Biochemist: How does a small protein grip a surface where helical alanines offer little side chain to hold, among a tryptophan and several charged groups? That is the problem on malonyl-[acyl-carrier protein] O-methyltransferase from Pseudomonadota.

The target: MCCLIRGTCCTGLIPHGWTYRERVHMHKQNIAREFSRAAAGYDQAAVLQREIAGRLLAGLPHLSGRVVDMGCGTGYVSRHLPDGLQVLALDIAQGMLQQARHLASAHAYVNADAEALPLQDGCADAVVSSLAVQWCHHPARMFAEVWRVLRPGGWLCLTTLGPRTLWELRAAWAAVDQEEHVNRFASLACWQQAAGHGWVNQHWQARDSVALYDSARQVMRDLKQLGASHTDAAEVHRGRALAGRQRLQALEQAYEQVCSGDALTVTYDVFYAYLQKPCNPL

The starting minibinder: MKYIPVPPTPKTVEEIKEILERNGWNEENARIEKLDGRDDKPLVVVVFKKKEDVEKFKKILKEE

Folding the sequences together gives this model.
């Protein structure tokens, strides 16, 4: 695993001991600063993401050897994989990897794009990915790269987002203007087509995950803090002047109307997939 | 340019268009947004300019 990254060893991985204790100490201070700024709404969104990851992990086939956590974020999946695995945490966002490293999440860390994995052919026994692949520009390229790096008989286990994701926000924006503010997520059929025909022992499941909120203001704050990915295109009225504030107020009112005055919801339309590369390569 | 959304319904875009046309609504006073691509569970939102149209539309849906 160490020598698989762009032809160079991951010697930047800090051994446990003296340096590890120093990084863990600094990391705790950074975590404390992050929590000092966090709103209560952020906790609910993080709980939902952990719930989704937990369901993915509960459905894993028996895994051994080398596992890539692709799109690892702060390393939750990496830390909760079964014992005895060699884990490589991979993410395109360097800041996420710094957090994952500080939490001692994996054996190695790689900053890379899932559509162009800096890994050798057949080097991984499994690739696991929760709520990351929906951001790929070309999902078929990602699936081809995963296929390439998996050994024969290896598994791809992932979660991704489907079209009902954030339907409440999309419906609220439809009442405010006619612009596109929320990404459209691919259908299950589109994901299956991107995966291609070679996989065996496939299992695909769709399941909604729903977070409850007390106010539209909390929803907007939470969606902003989860990273720009879900609402980044919105930039929430581009932050302009008085017109921007008026549109935000209209959005919050529409959100409450969409939910009919009941508890406000944020829906993740989650696809779970378990795919095996054949033991007898094609 | 505020519209008022109706909570979504499992009806298809085509079914919603028929209801709107049958009741005299058009693109001047209503707009349709399809929110998903799942064939077995369509999710469609209709937005209206007037609250009275929202209430009338809700009643029509209840009767069907």
């Amino acid at each position: 695993m160490c020598c698989l990254i762009r032809g160079t060893c991951c010697t930047g991985l800090i051994p446990h001991g003296w340096t590890y204790r120093e990084r863990v100490h600094m990391h705790k201070q950074n975590i404390a600063r992050e929590f000092s700024r966090a709103a209560a709404g952020y906790d609910q969104a993080a709980v939902l993401q952990r719930e989704i990851a937990g369901r993915l992990l509960a459905g894993l086939p028996h895994l051994s050897g080398r596992v890539v956590d692709m799109g690892c974020g702060t390393g939750y999946v990496s830390r909760h994989l079964p014992d005895g695995l060699q884990v490589l945490a991979l993410d395109i966002a360097q800041g996420m990897l710094q957090q994952a490293r500080h939490l001692a999440s994996a054996h190695a860390y790689v900053n890379a794009d899932a559509e162009a994995l800096p890994l050798q052919d057949g080097c991984a026994d499994a690739v696991v990915s929760s709520l990351a692949v929906q951001w790929c520009h070309h999902p078929a390229r990602m699936f081809a790269e995963v296929w390439r790096v998996l050994r024969p008989g290896g598994w791809l286990c992932l979660t991704t987002l489907g079209p009902r994701t954030l339907w409440e926000l999309r419906a609220a924006w439809a009442a405010v203007d006619q612009e596109e503010h929320v990404n459209r997520f691919a259908s299950l059929a589109c994901w299956q087509q991107a995966a291609g025909h070679g996989w065996v022992n496939q299992h695909w499941q769709a399941r909604d995950s729903v977070a409850l909120y007390d106010s539209a203001r909390q929803v907007m704050r939470d969606l902003k803090q989860l990273g720009a990915s879900h609402t980044d295109a919105a930039e929430v009225h581009r932050g302009r002047a008085l017109a921007g504030r008026q549109r935000l107020q209209a959005l919050e009112q529409a959100y409450e109307q969409v939910c009919s005055g009941d508890a406000l919801t944020v829906t993740y339309d989650v696809f779970y997939a378990y795919l095996q590369k054949p033991c007898n390569p094609l | 340019m505020k519209y008022i959304p109706v909570p979504p319904t499992p009806k298809t875009v085509e079914e919603i268009k028929e209801i709107l046309e049958r009741n005299g609504w058009n693109e001047e006073n209503a707009r349709i947004e399809k929110l998903d691509g799942r064939d077995d569970k369509p999710l469609v939102v209709v937005v209206f300019k007037k609250k009275e149209d929202v209430e009338k539309f809700k009643k029509i849906l209840k009767e069907e």

Structural biologist: Every structure and effect here is computed, with outcomes drawn from comparing predicted interfaces rather than from measurement.

Biochemist: What does Leu35→Val do in the binder's loop?

Structural biologist: It is predicted to weaken binding, so the start remains the baseline. Leucine lies against the target's Trp167, Arg170 and Ala171. Valine may be too short to reach them, but the variant has no reliable pose to check.

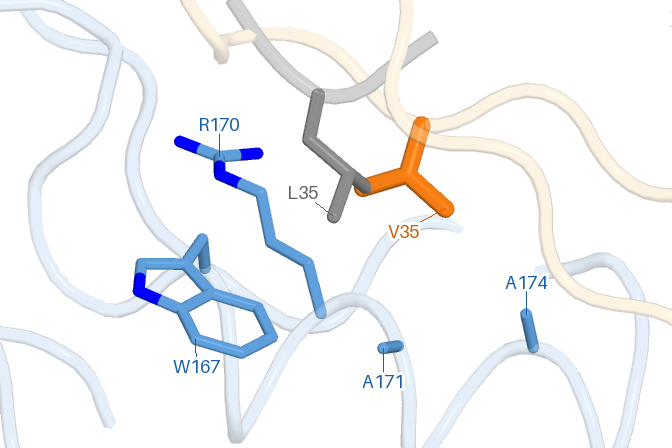
Leu35→Val near target Trp167, Arg170 and Ala171, with the old side chain gray, the new one orange and target residues blue. Only one of the repeated predictions is pictured each time, with dashes for its possible hydrogen bonds; the text follows the consensus of the predictions, so the two can differ.

Biochemist: And Glu33→Ser, in the first strand?

Structural biologist: Predicted affinity is higher, and this becomes the baseline. Glutamate rests on the target's Ala174, which serine only grazes, while binder Arg38 gains contact with target Ala206. Removing a charge from beside a nonpolar methyl group may help.

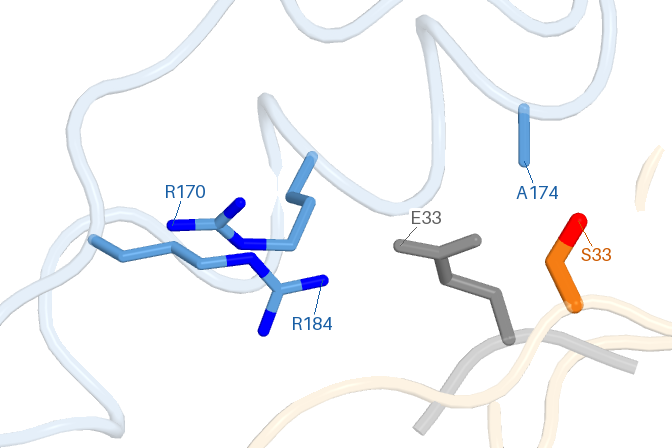
Glu33→Ser near target Arg170, Ala174 and Arg184.

Biochemist: What about Arg31→Lys, on the same strand?

Structural biologist: That is a poorer predicted binder, and it is dropped. Arginine hydrogen-bonds to the backbone of target Ala174 and leans on Gln178. The lysine variant's placement is uncertain, but charge alone seems insufficient without the guanidinium's reach and geometry.

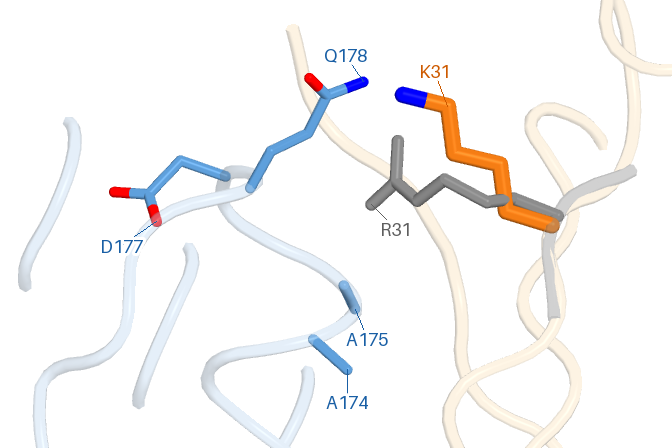
Arg31→Lys near target Ala174 and Gln178.

Biochemist: How does Lys2→Ile/Val47→Tyr fare?

Structural biologist: The pair is predicted to stabilize the complex greatly, and both edits stay. Isoleucine keeps lysine's contact with target Ala250 and adds Val176. In the second strand, tyrosine covers target Ala174 and Ala175 as valine does, but also reaches Ala171 and hydrogen-bonds to its backbone. Small alanines plausibly let a ring approach the main chain, though this trial cannot divide the credit.

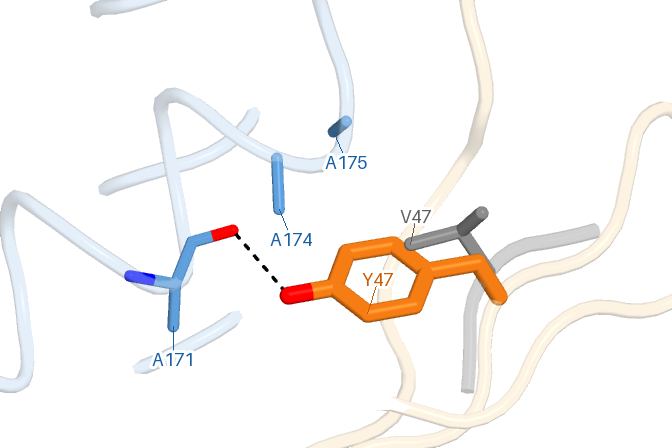
Val47→Tyr beside target Ala171, Ala174 and Ala175.

Biochemist: And Tyr3→Gln, in the N-terminal loop?

Structural biologist: Predicted affinity is essentially unchanged, so the baseline stands. Tyrosine's packing against target Ala175 goes, but the backbone-to-backbone hydrogen bond to that residue survives. The main chain seems to do the work here.

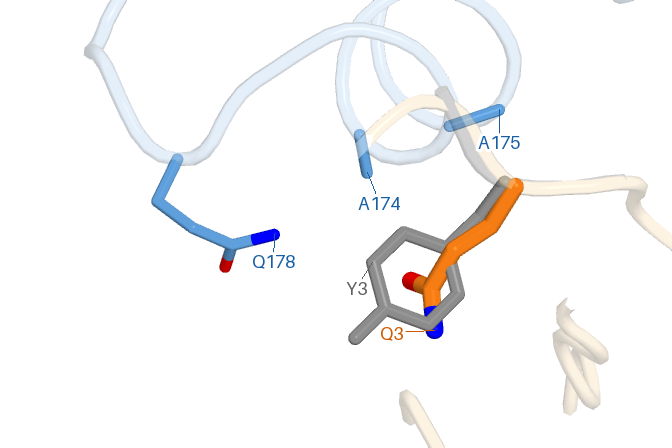
Tyr3→Gln near target Ala174, Ala175 and Gln178.

Biochemist: What happens with Pro5→Tyr, further along that loop?

Structural biologist: It is predicted to destabilize the complex severely and is discarded. Proline nestles among the target's Ala175, Ala254, Gln257 and Val258, whereas tyrosine finds no lasting contact. The binder shifts, and its Tyr3 loses the backbone hydrogen bond. Proline probably supplies both a compact fit and a stiff loop.

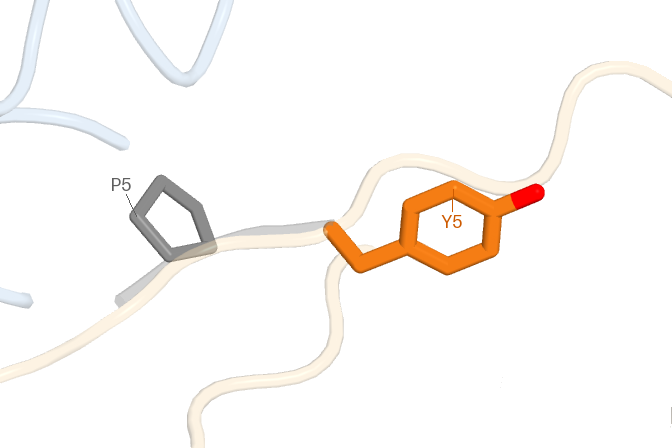
Pro5→Tyr, with the old binder overlaid on the new pose and no target residue close enough to draw.

Biochemist: And Asp36→Val, in the loop after the first strand?

Structural biologist: Predicted affinity is much lower, so aspartate stays. Contact moves from the target's Pro163 to Arg164, and binder Arg38 leaves Arg164. A carboxylate may suit this positively charged neighborhood better than a branched hydrocarbon, although the contacts don't clearly explain so large a loss.

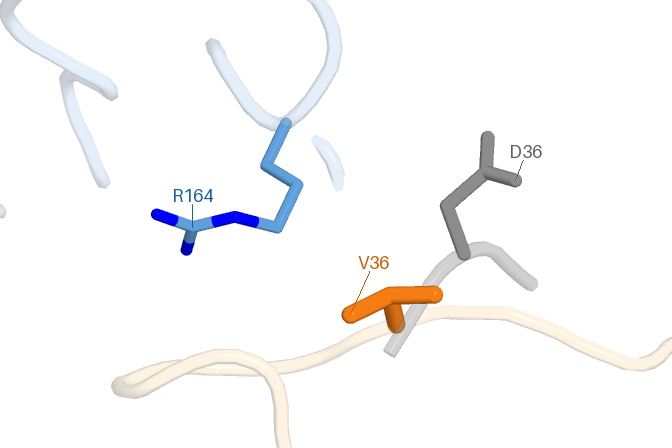
Asp36→Val by target Arg164, with the old binder overlaid on the new pose.

Biochemist: What does Arg38→Ser do in that loop?

Structural biologist: Predicted binding is about the same, and the baseline is kept. Arginine forms salt bridges with target Asp208 and Asp269, but also presses against the like-charged Arg164. Serine makes no persistent contact, so lost attraction and relieved repulsion may cancel.

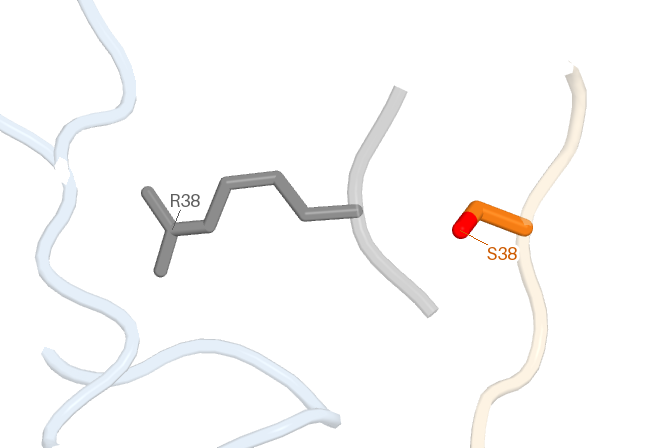
Arg38→Ser, with the old binder overlaid on the new pose and no target residue within drawing range.

Biochemist: How about Tyr3→Met/Leu35→Tyr?

Structural biologist: Together they are predicted to strengthen binding, giving a new baseline. Methionine keeps the backbone bond to target Ala175 without tyrosine's packing. At binder position 35, leucine's contacts with target Trp167 and Arg170 give way to tyrosine's with Arg170 and Ala171. A broad ring may cover that helix well, but neither edit is tested alone.

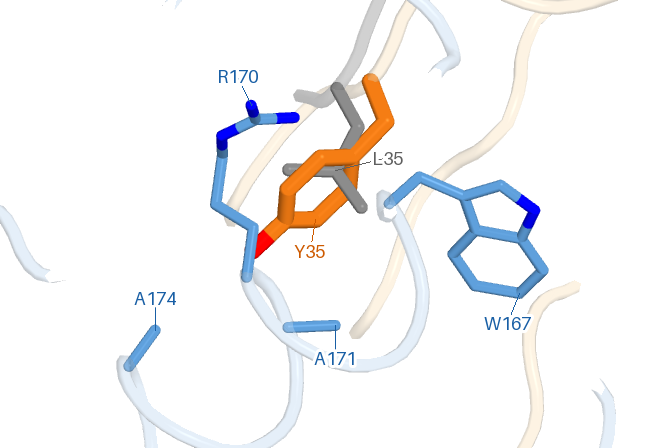
Leu35→Tyr near target Trp167, Arg170 and Ala171.

Biochemist: What comes of Tyr47→Leu?

Structural biologist: A far poorer predicted binder, so tyrosine remains. Leucine still touches target Ala174 and Ala175 but cannot hydrogen-bond to the Ala171 backbone. This single edit shows that tyrosine matters in the model, probably through a hydroxyl held in place by its ring.

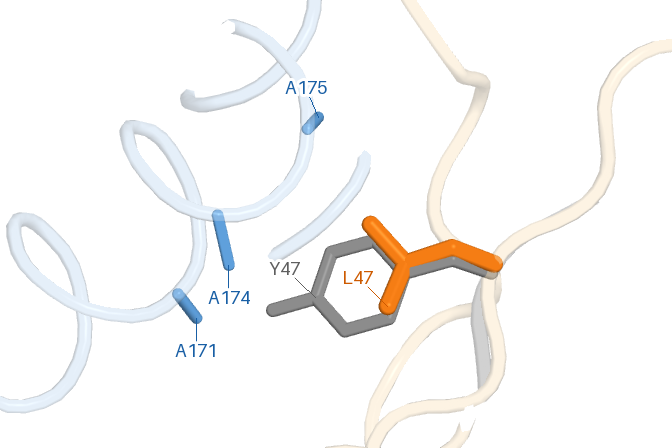
Tyr47→Leu beside target Ala171, Ala174 and Ala175.

Biochemist: And Val45→Met, on that same strand?

Structural biologist: It is predicted to weaken binding and is set aside. Valine only brushes target Ala171, while methionine packs against Ala171 and Val258, so the contacts don't explain the loss. Valine's preference for strands may count for more than extra reach.

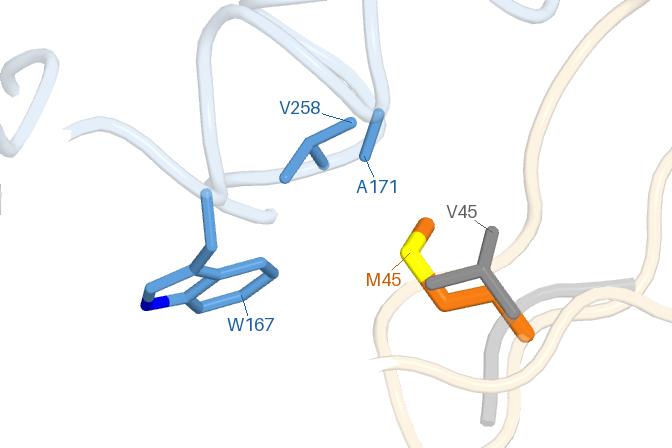
Val45→Met near target Trp167, Ala171 and Val258.

Biochemist: What about Pro5→Ala/Tyr47→Glu?

Structural biologist: Predicted affinity is far lower, and neither is kept. No trustworthy pose emerges. The pair removes proline's snug ring and puts a charge where tyrosine meets the target's alanines, so either edit could be responsible.

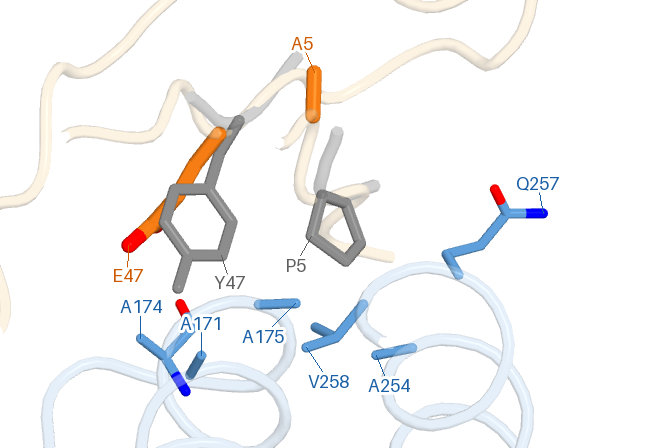
Pro5→Ala/Tyr47→Glu, with the variant overlaid on the earlier pose near target Ala171, Ala175, Gln257 and Val258.

Biochemist: And Lys34→Asp, in the first strand?

Structural biologist: This is predicted to stabilize the complex and joins the baseline. Neither side chain holds a contact with the target, yet binder Tyr35 gains target Trp167, binder Asp36 gains Pro163, and binder Arg38 gains Arg164. The effect looks indirect, perhaps through settling the adjoining loop or reducing positive charge near the target's arginines.

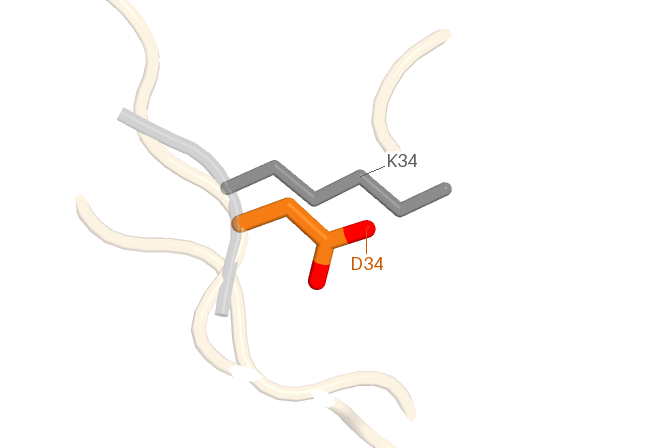
Lys34→Asp, with no target residue near enough to show.

Biochemist: How does Ile4→Gln/Arg38→Phe do?

Structural biologist: It is predicted to weaken binding sharply and is not adopted. Glutamine hydrogen-bonds to target Gln257, which isoleucine hardly reaches. Phenylalanine stays against target Arg164 but loses the salt bridge to Asp269. The new hydrogen bond doesn't rescue the pair, and the blame cannot be assigned.

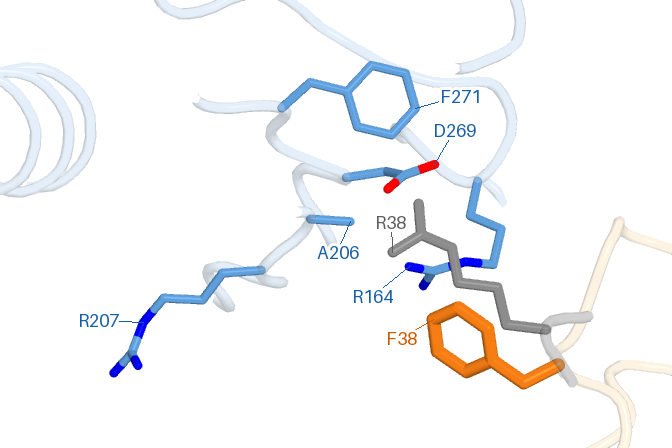
Arg38→Phe near target Arg164, Ala206 and Asp269.

Biochemist: And Ile2→Arg/Arg38→Phe?

Structural biologist: That is a much poorer predicted binder, so the baseline holds. The new arginine rests on target Ala250, which isoleucine only skims. Phenylalanine trades target Arg164 and Asp269 for Ala206, and binder Asp36 loses its contacts. Since serine is tolerated at position 38, the shared phenylalanine's bulk is a likelier culprit than the missing salt bridge, though its partner edits may contribute.

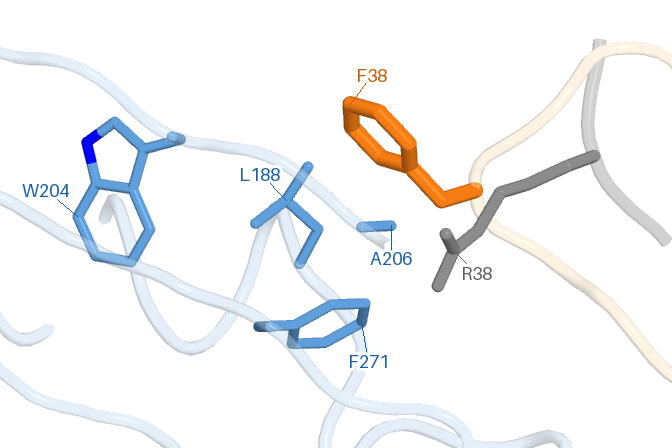
Arg38→Phe near target Trp204, Ala206 and Phe271, with the old binder overlaid on the new pose.

Biochemist: What does Arg38→Leu/Val45→Asp give?

Structural biologist: The pair is predicted to destabilize the complex greatly and is dropped. With no dependable pose, I can only infer why. Leucine cannot form a salt bridge with target Asp269, and aspartate, a poor strand former, brings charge to where valine grazes the nonpolar target Trp167 and Ala171.

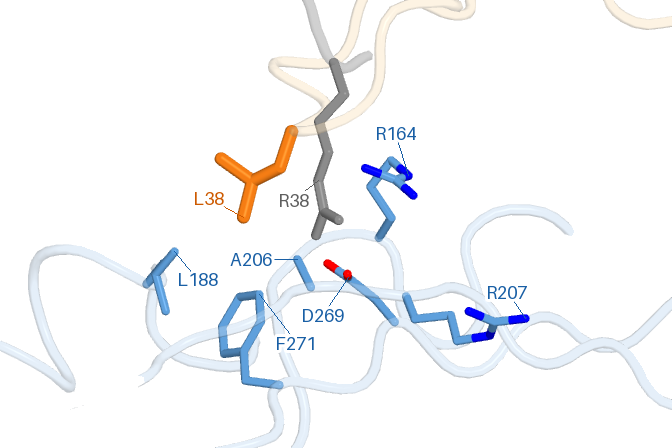
Arg38→Leu, with the variant overlaid on the earlier pose near target Arg164, Ala206 and Asp269.

Biochemist: And Asp36→Glu/Arg38→Asp?

Structural biologist: Predicted affinity hardly moves, leaving the baseline in place. Glutamate keeps contact with target Pro163 but not Arg164. Aspartate at binder position 38 makes no stable contact, shedding both the Asp269 salt bridge and the repulsion from Arg164. As with serine, those changes may balance.

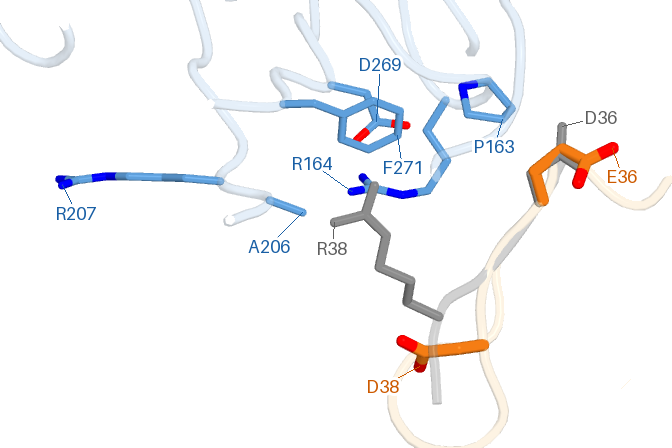
Asp36→Glu/Arg38→Asp near target Pro163, Arg164 and Asp269.

Biochemist: Which design is best overall?

Structural biologist: The one carrying Lys2→Ile/Tyr3→Met/Glu33→Ser/Lys34→Asp/Leu35→Tyr/Val47→Tyr. Its predicted affinity is far higher than the start's, and its interface is modelled with confidence.

Its sequence: MIMIPVPPTPKTVEEIKEILERNGWNEENARISDYDGRDDKPLVVVYFKKKEDVEKFKKILKEE

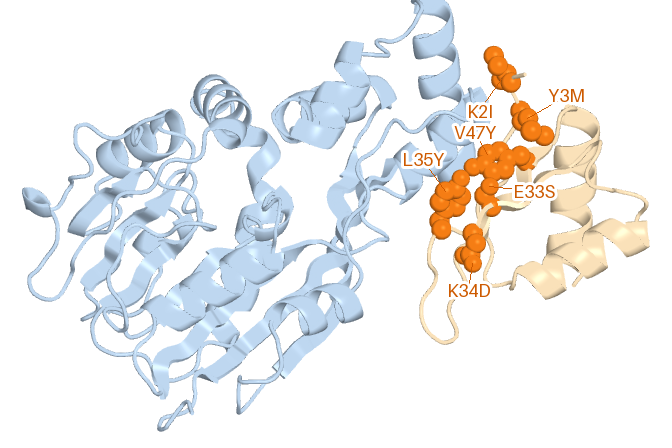
The whole final complex, with the target pale blue, the binder pale orange and side chains that differ from the start as orange spheres.

Biochemist: So what does this target want from a binder?

Structural biologist: The predictions favor close packing on its alanine-rich helix, secured by hydrogen bonds to the backbone. Binder Tyr47 bonds to target Ala171, binder Arg31 to Ala174, and the main chain of binder residue 3 to Ala175, with latitude in that side chain. Binder Pro5 fits compactly between helices, while binder Pro8, Tyr35 and Leu43 cover target Trp167.

Elsewhere on the binder, they favor a small polar residue at 33, aspartate at 34, an acid at 36 and valine at 45, while 38 accepts arginine or a small polar group. They argue against bulk at 5, lysine at 31, valine at 35 or 36, methionine at 45 and losing the tyrosine at 47. Hydrophobic residues at 38 and charge at 45 also look unfavorable, though that evidence comes only from paired edits.